# Binder mutations at the interface with an endonuclease/exonuclease/phosphatase family protein

The target is an endonuclease/exonuclease/phosphatase family protein from *Halarcobacter anaerophilus*.

Target sequence: MKNKFKIATYNIWKDCGKFPQRIHQMPEFLKKLDCICLQEDFESDAFCSSDTINEVLQLEKTTLSIRKKKRNGIVSSSNLTILSKVKPNNIQQLIFDENKEDERGTLIVEITYHEKKILIVNTHLTNIDQKKE

Starting binder: EILRVRKGDVNVELPTPEPIEVKKMDVRREGGVVLIAVEDEKGVLYIFVINLEPGKFPEFEVDPDKLEEYRQ

Backbone model:
Amino acid sequence: MKNKFKIATYNIWKDCGKFPQRIHQMPEFLKKLDCICLQEDFESDAFCSSDTINEVLQLEKTTLSIRKKKRNGIVSSSNLTILSKVKPNNIQQLIFDENKEDERGTLIVEITYHEKKILIVNTHLTNIDQKKE
Amino acid sequence: EILRVRKGDVNVELPTPEPIEVKKMDVRREGGVVLIAVEDEKGVLYIFVINLEPGKFPEFEVDPDKLEEYRQ
């Protein structure tokens, strides 16, 4: 019963759509989770989506900065992020393709949850524009 | 390393830092989101999260005691 691990994963779509208003709305739906995996976590010198979410949730944040680009003189990235209640024991980062705009990667954190070792693997696959056959 | 998972509609290749000796596996899909829970021979739990399509916000509960034993 108390060993159930609650996890969610969200592609938060960088700075698109109703941005940043939708980022400010997310924490309300995330408060009871043990772990949250984020893809396309937008970060620039002026705004970080995961920091905005985590100002409310106050979880342990682990980030892999990928998919860097420069727009109007401003450098930004579209990160992989894991927010967890428990501080990670170990962190691993895999980067598959160093094309900065289409860069793929995997962020792995190891935690101990109720004496069980759990590795959480947050992977961002590039472009799912093909049919899944 | 790559862990290949084929179950139902799910056919994915998962990057891993090392080979995994899979003992138990549970595959769940909620629309375009897949969660794969794998327990290795040493009792270590791996949780892979994959967004195949944007736009959904599923929550998953993983119960380590309810994973299916994996056989080829």

All structures and binding changes described here are computational predictions, not experimental observations.

## The binder's fifth and sixth strands

Step 1 mutates the starting binder with Y46W and P58A, which together are predicted to boost binding. Trp46 lies against target Leu119, as tyrosine did. Ala58 has the backbone NH that proline lacks and forms a backbone hydrogen bond with target Thr9, a plausible source of the gain. Both mutations are kept.

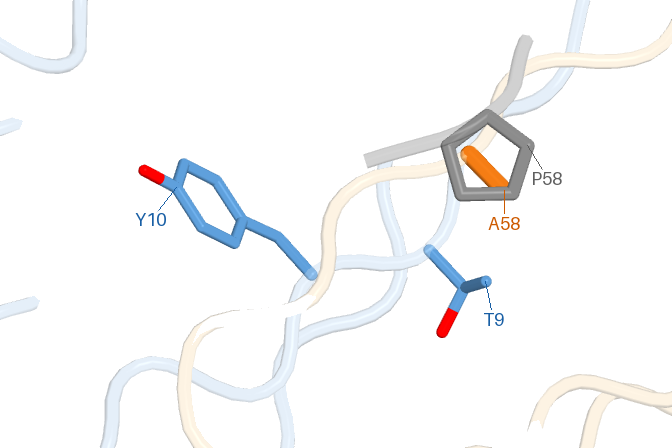
P58A beside target Thr9 and Tyr10, with the old side chain gray, the new one orange and target residues blue. Dashes in these pictures mark polar contacts in a single prediction; the text goes by what most predictions agree on, which may be fewer bonds.

In step 2, R4K and I50V are predicted to leave binding about level with the best design so far, and neither is kept. Position 4 has no stable target contact either way. Val50 preserves the hydrophobic contact with target Leu125 and adds Ile128, apparently substituting adequately for isoleucine.

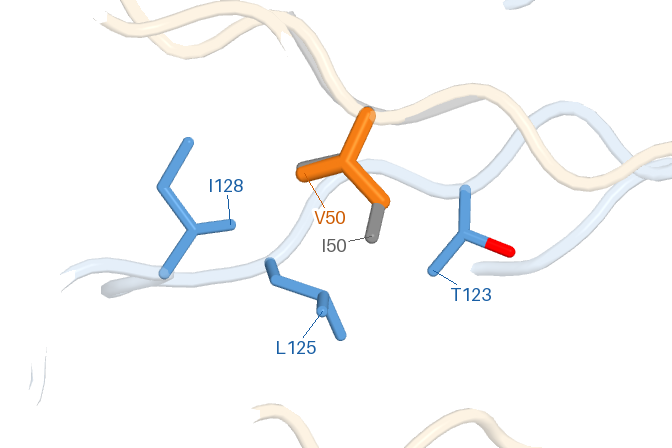
I50V with target Thr123, Leu125 and Ile128.

Step 3 combines F57L, A58P and F60Y and is predicted to diminish binding, so it is discarded. Leu57 trades target Ala8 and Leu30 for Phe29, and Tyr60 keeps the backbone bond to target Ile7. Pro58 removes the bond to target Thr9, while binder Lys56 loses its bond to target Asn11, suggesting that strand pairing suffers.

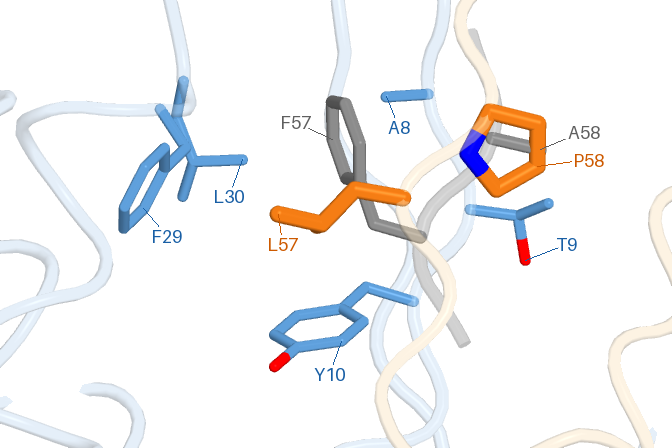
F57L and A58P with target Ala8, Thr9, Tyr10, Phe29 and Leu30.

With I47M and V49H in step 4, predicted binding diminishes, and both are dropped. Met47 retains isoleucine's contacts and adds target Ile7. His49 hydrogen-bonds to target Thr9 and Asn122 but loses valine's backbone pairing with Thr123. A bulkier, polar ring may fit this strand less well.

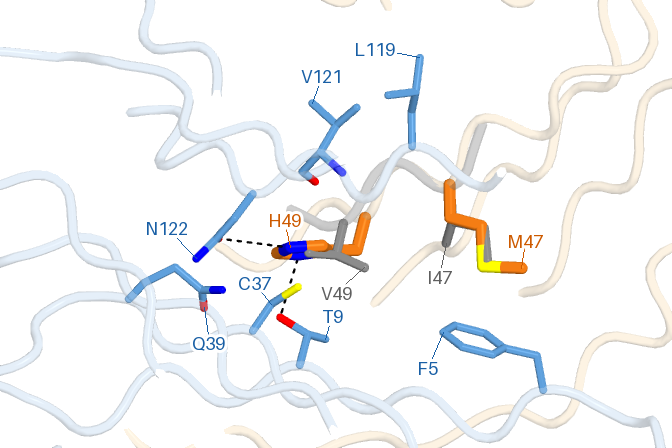
V49H and I47M amid target residues including Phe5, Thr9, Cys37, Val121 and Asn122.

Step 5 introduces P15L, R29F and L45R, which are predicted to diminish binding sharply and are rejected. Leu15 adds contact with target Leu94, but Phe29 forfeits the salt bridge to target Asp129. Arg45 places positive charge beside target Lys116, which loses its salt bridge to binder Glu39 while gaining one to Asp65. Both charge changes may contribute.

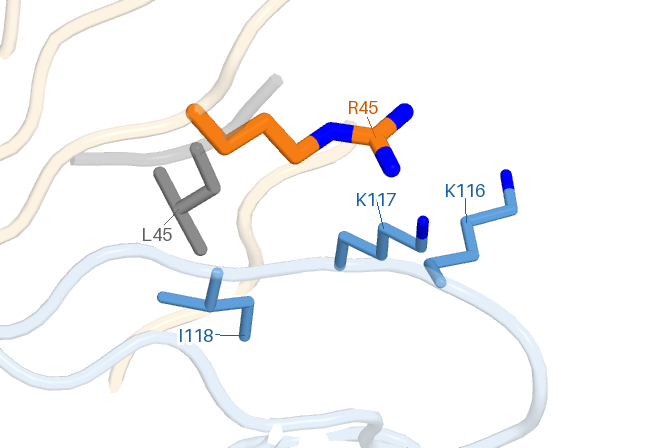
L45R with target Lys116, Lys117 and Ile118.

## The sixth strand and its surroundings

E13D, E59V and F60Y, in step 6, are predicted to boost binding and are carried forward. Asp13 gains a backbone hydrogen bond to target Gln130. Val59 only grazes a hydrophobic patch, and Tyr60 maintains the pairing with target Ile7. Binder Phe57 shifts from target Ala8 and Leu30 to Met26 and Phe29. No single mutation can be credited.

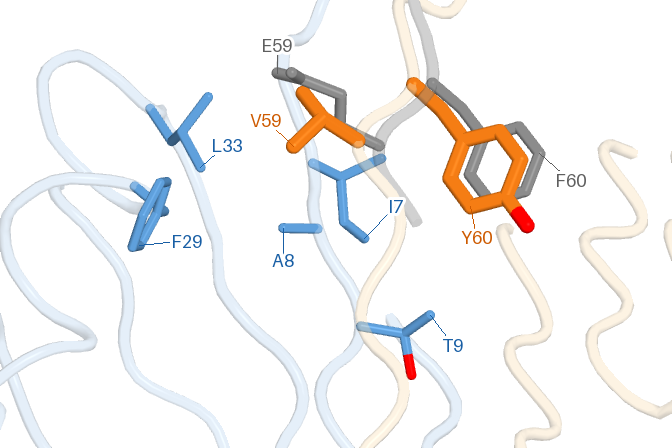
F60Y and E59V with target Ile7, Ala8, Thr9, Phe29 and Leu33.

Step 7, comprising R29E, F48E and P54S, is predicted to diminish binding and is not retained. Glu48 and Ser54 add hydrogen bonds to target Thr123 and Glu40, respectively. However, Glu29 loses arginine's contacts with target Ile128 and Asp129, and Glu48 sets a charge against hydrophobic target Val121. These costs probably outweigh the new bonds.

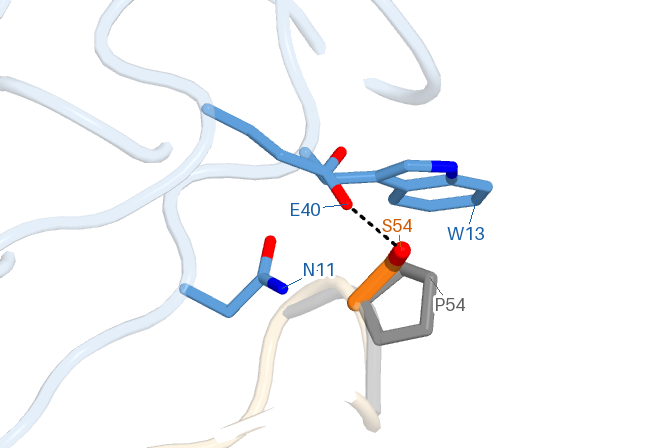
P54S with target Asn11, Trp13 and Glu40.

In step 8, F57L, A58E and Y60F make little difference to predicted binding and are set aside. Leu57 still meets target Tyr10 and Met26, with Leu30 replacing Phe29. Glu58 and Phe60 preserve the backbone bonds to target Thr9 and Ile7, which may matter more than their side chains.

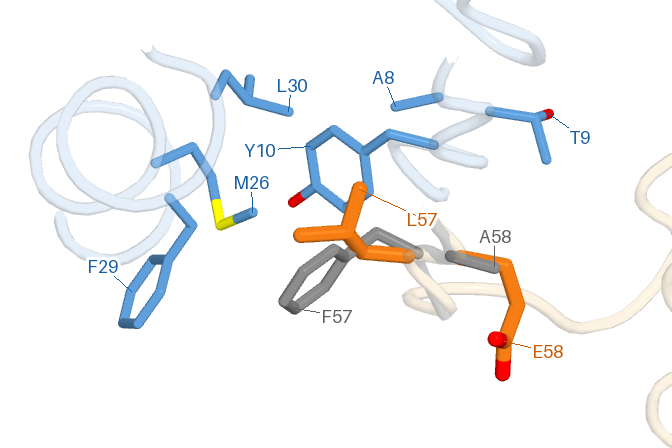
F57L and A58E with target Ala8, Thr9, Tyr10, Met26, Phe29 and Leu30.

Step 9 makes N51A, F57V and A58P; predicted binding diminishes, and none is kept. Ala51 loses the backbone bond to target Asn11, and Val57 exchanges target Met26 and Phe29 for Leu30. Pro58 again breaks the pairing with target Thr9, strengthening the inference that proline is unsuitable here.

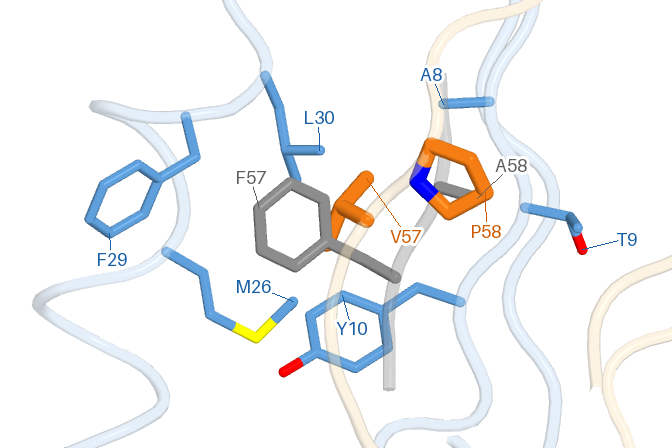
F57V and A58P with target Ala8, Thr9, Tyr10, Met26, Phe29 and Leu30.

## Binder loops and adjoining strands

The mutations of step 10, E1M, D26N and G32E, are predicted to boost binding and join the best design so far. Positions 1 and 26 make no lasting target contact. Glu32 rests against target Ile128, which glycine only brushed, but approaches the like-charged Asp129. Binder Asn51 gains a hydrogen bond to target Thr9 while other contacts disappear, so the contacts do not clearly explain the gain.

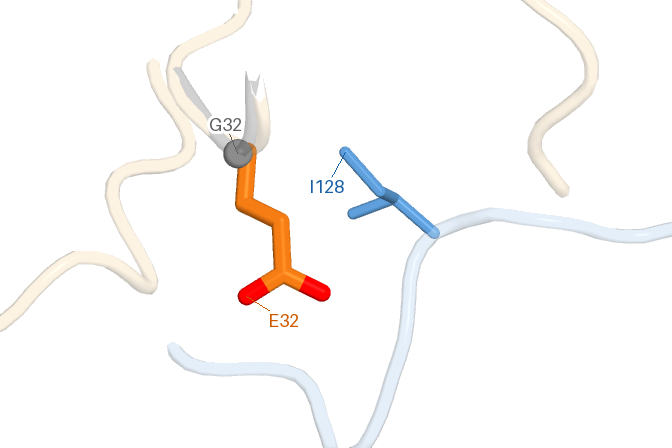
G32E beside target Ile128.

Step 11 pairs L52Q with A58E, leaving predicted binding essentially unchanged; neither is adopted. Gln52 stays against target Ile128, exchanges Asn127 for His124 and Leu125, and hydrogen-bonds to the Leu125 backbone. This target loop seems to accept a polar partner too. Glu58 remains paired with target Thr9.

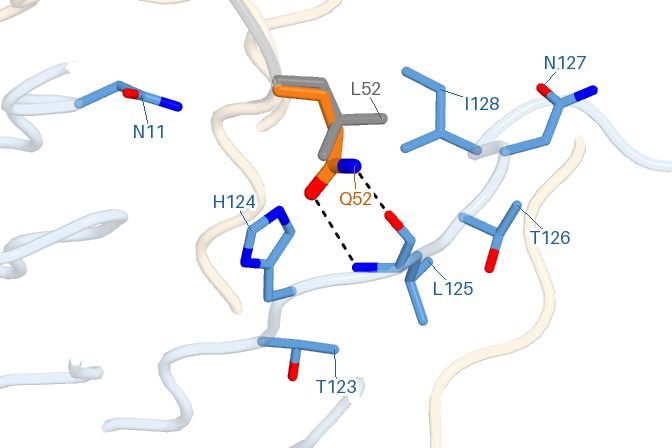
L52Q with target Asn11 and Thr123 through Ile128.

After F57V and D63E in step 12, predicted binding holds steady, and the best design so far stands. Glu63 contacts target Lys4, as aspartate did. The smaller Val57 retains target Tyr10 but loses Met26 and Phe29, suggesting that these helix contacts are dispensable.

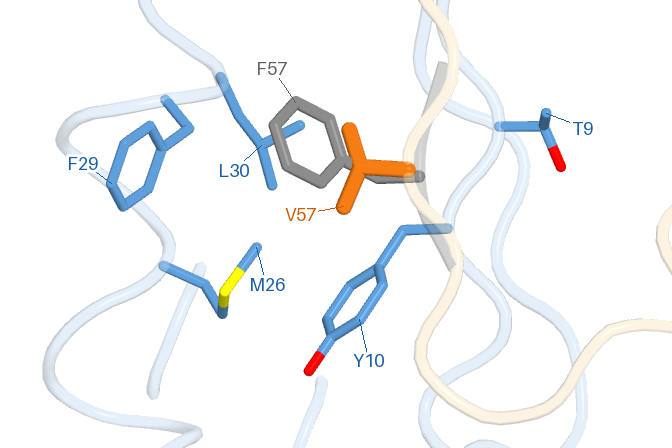
F57V with target Thr9, Tyr10, Met26, Phe29 and Leu30.

Step 13 brings E32D and E61V, which are predicted to have little effect and are not kept. Asp32 touches target Ile128 without crowding Asp129, while Val61 replaces a salt bridge to target Lys4 with simple packing. Relieved repulsion may offset lost attraction, or both may be minor.

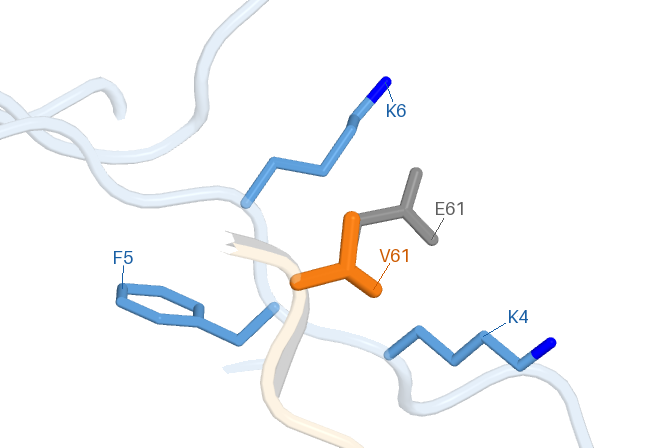
E61V with target Lys4, Phe5 and Lys6.

E41K and R71H, in step 14, leave predicted binding much the same and go no further. Neither loop position engages the target consistently before or after mutation, which probably explains why even a charge reversal is tolerated.

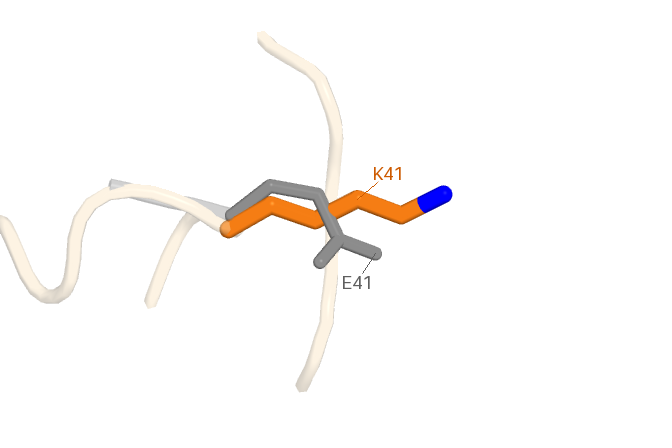
E41K, with no target residue near enough to draw.

## The flanks of the paired strands

In step 15, P17H, L35Y and L45A are predicted to diminish binding greatly and are discarded. His17 loosens proline's contact with target Gln92 and Ile108, and Tyr35 only skims target Ile7, as leucine did. Ala45 keeps its backbone bonds and its contact with target Ile118, but offers less hydrophobic surface. Binder residues 11 to 13 lose contacts with target Ile128 and Gln130. Poorer packing at several sites may be responsible.

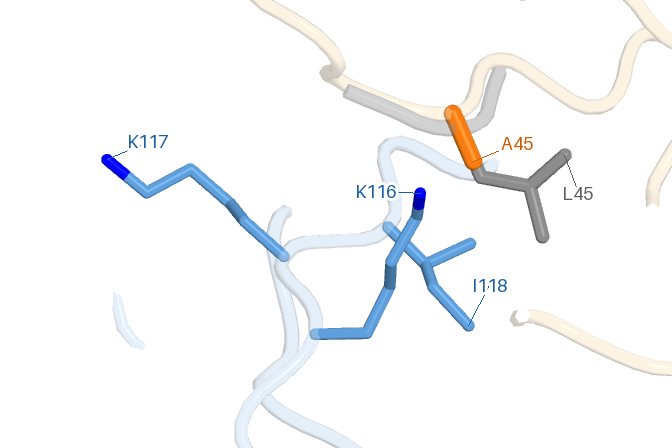
L45A with target Lys116, Lys117 and Ile118.

Step 16 applies D13E, R29K and F48N, a set predicted to diminish binding and therefore dropped. Glu13 loses target Gln130. Lys29, despite its positive charge, does not reproduce arginine's contacts with target Ile128 and Asp129. Asn48 still meets target Val121, though a small amide probably complements it less well than an aromatic ring.

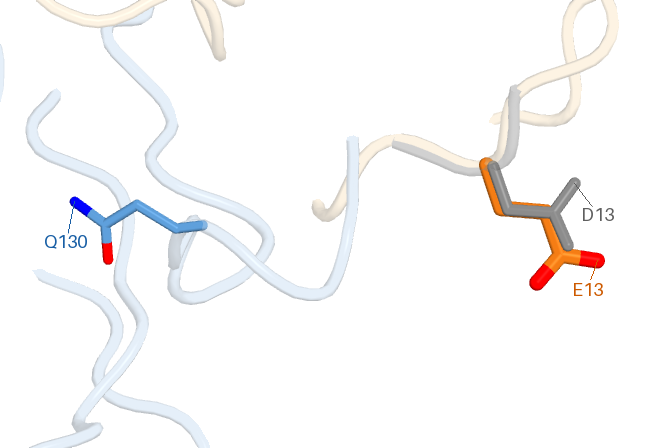
D13E beside target Gln130.

With K56F and D65K in step 17, binding is predicted to stay about the same, and neither is retained. Position 56 bonds to target Asn11 through its backbone, which phenylalanine can also supply. Lys65 makes only glancing contact with target Met1.

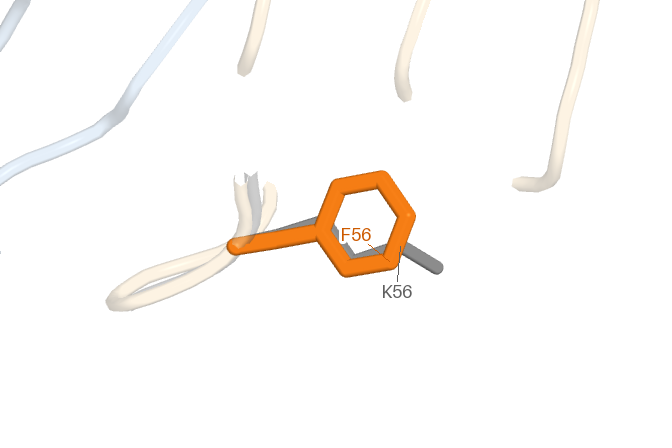
K56F, with no target residue near enough to draw.

## The whole interface

The best design overall comes from step 10 and carries E1M, E13D, D26N, G32E, Y46W, P58A, E59V and F60Y. Together they are predicted to boost binding greatly over the start.

Final binder: MILRVRKGDVNVDLPTPEPIEVKKMNVRREGEVVLIAVEDEKGVLWIFVINLEPGKFAVYEVDPDKLEEYRQ

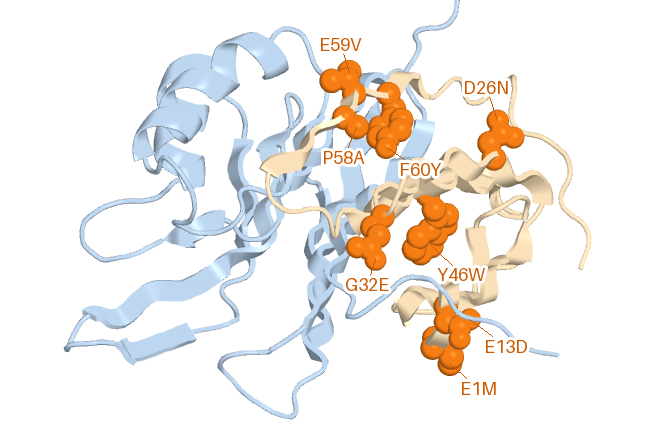
The final complex, with the target pale blue, the binder pale orange and side chains that differ from the start as orange spheres.

The predictions favor a binder that pairs backbones with two target strands: binder residues 45 to 49 along target Lys117 to Thr123, and binder residues 55 to 62 along target Phe5 to Asn11. The first binder segment appears to suit hydrophobic side chains, namely Leu45, Trp46, Ile47, Phe48 and Val49. The second tolerates varied side chains, provided position 58 offers a backbone NH.

At the flanks, the favored binders keep Arg29 against target Ile128 and Asp129, Pro17 against target Gln92 and Ile108, and Asn51 beside target Thr9 and Asn11. The predictions argue against proline at binder position 58, arginine or alanine at 45, polar replacements at 48 and 49, and replacing Arg29. Because every step changes several residues, these individual preferences remain inferences.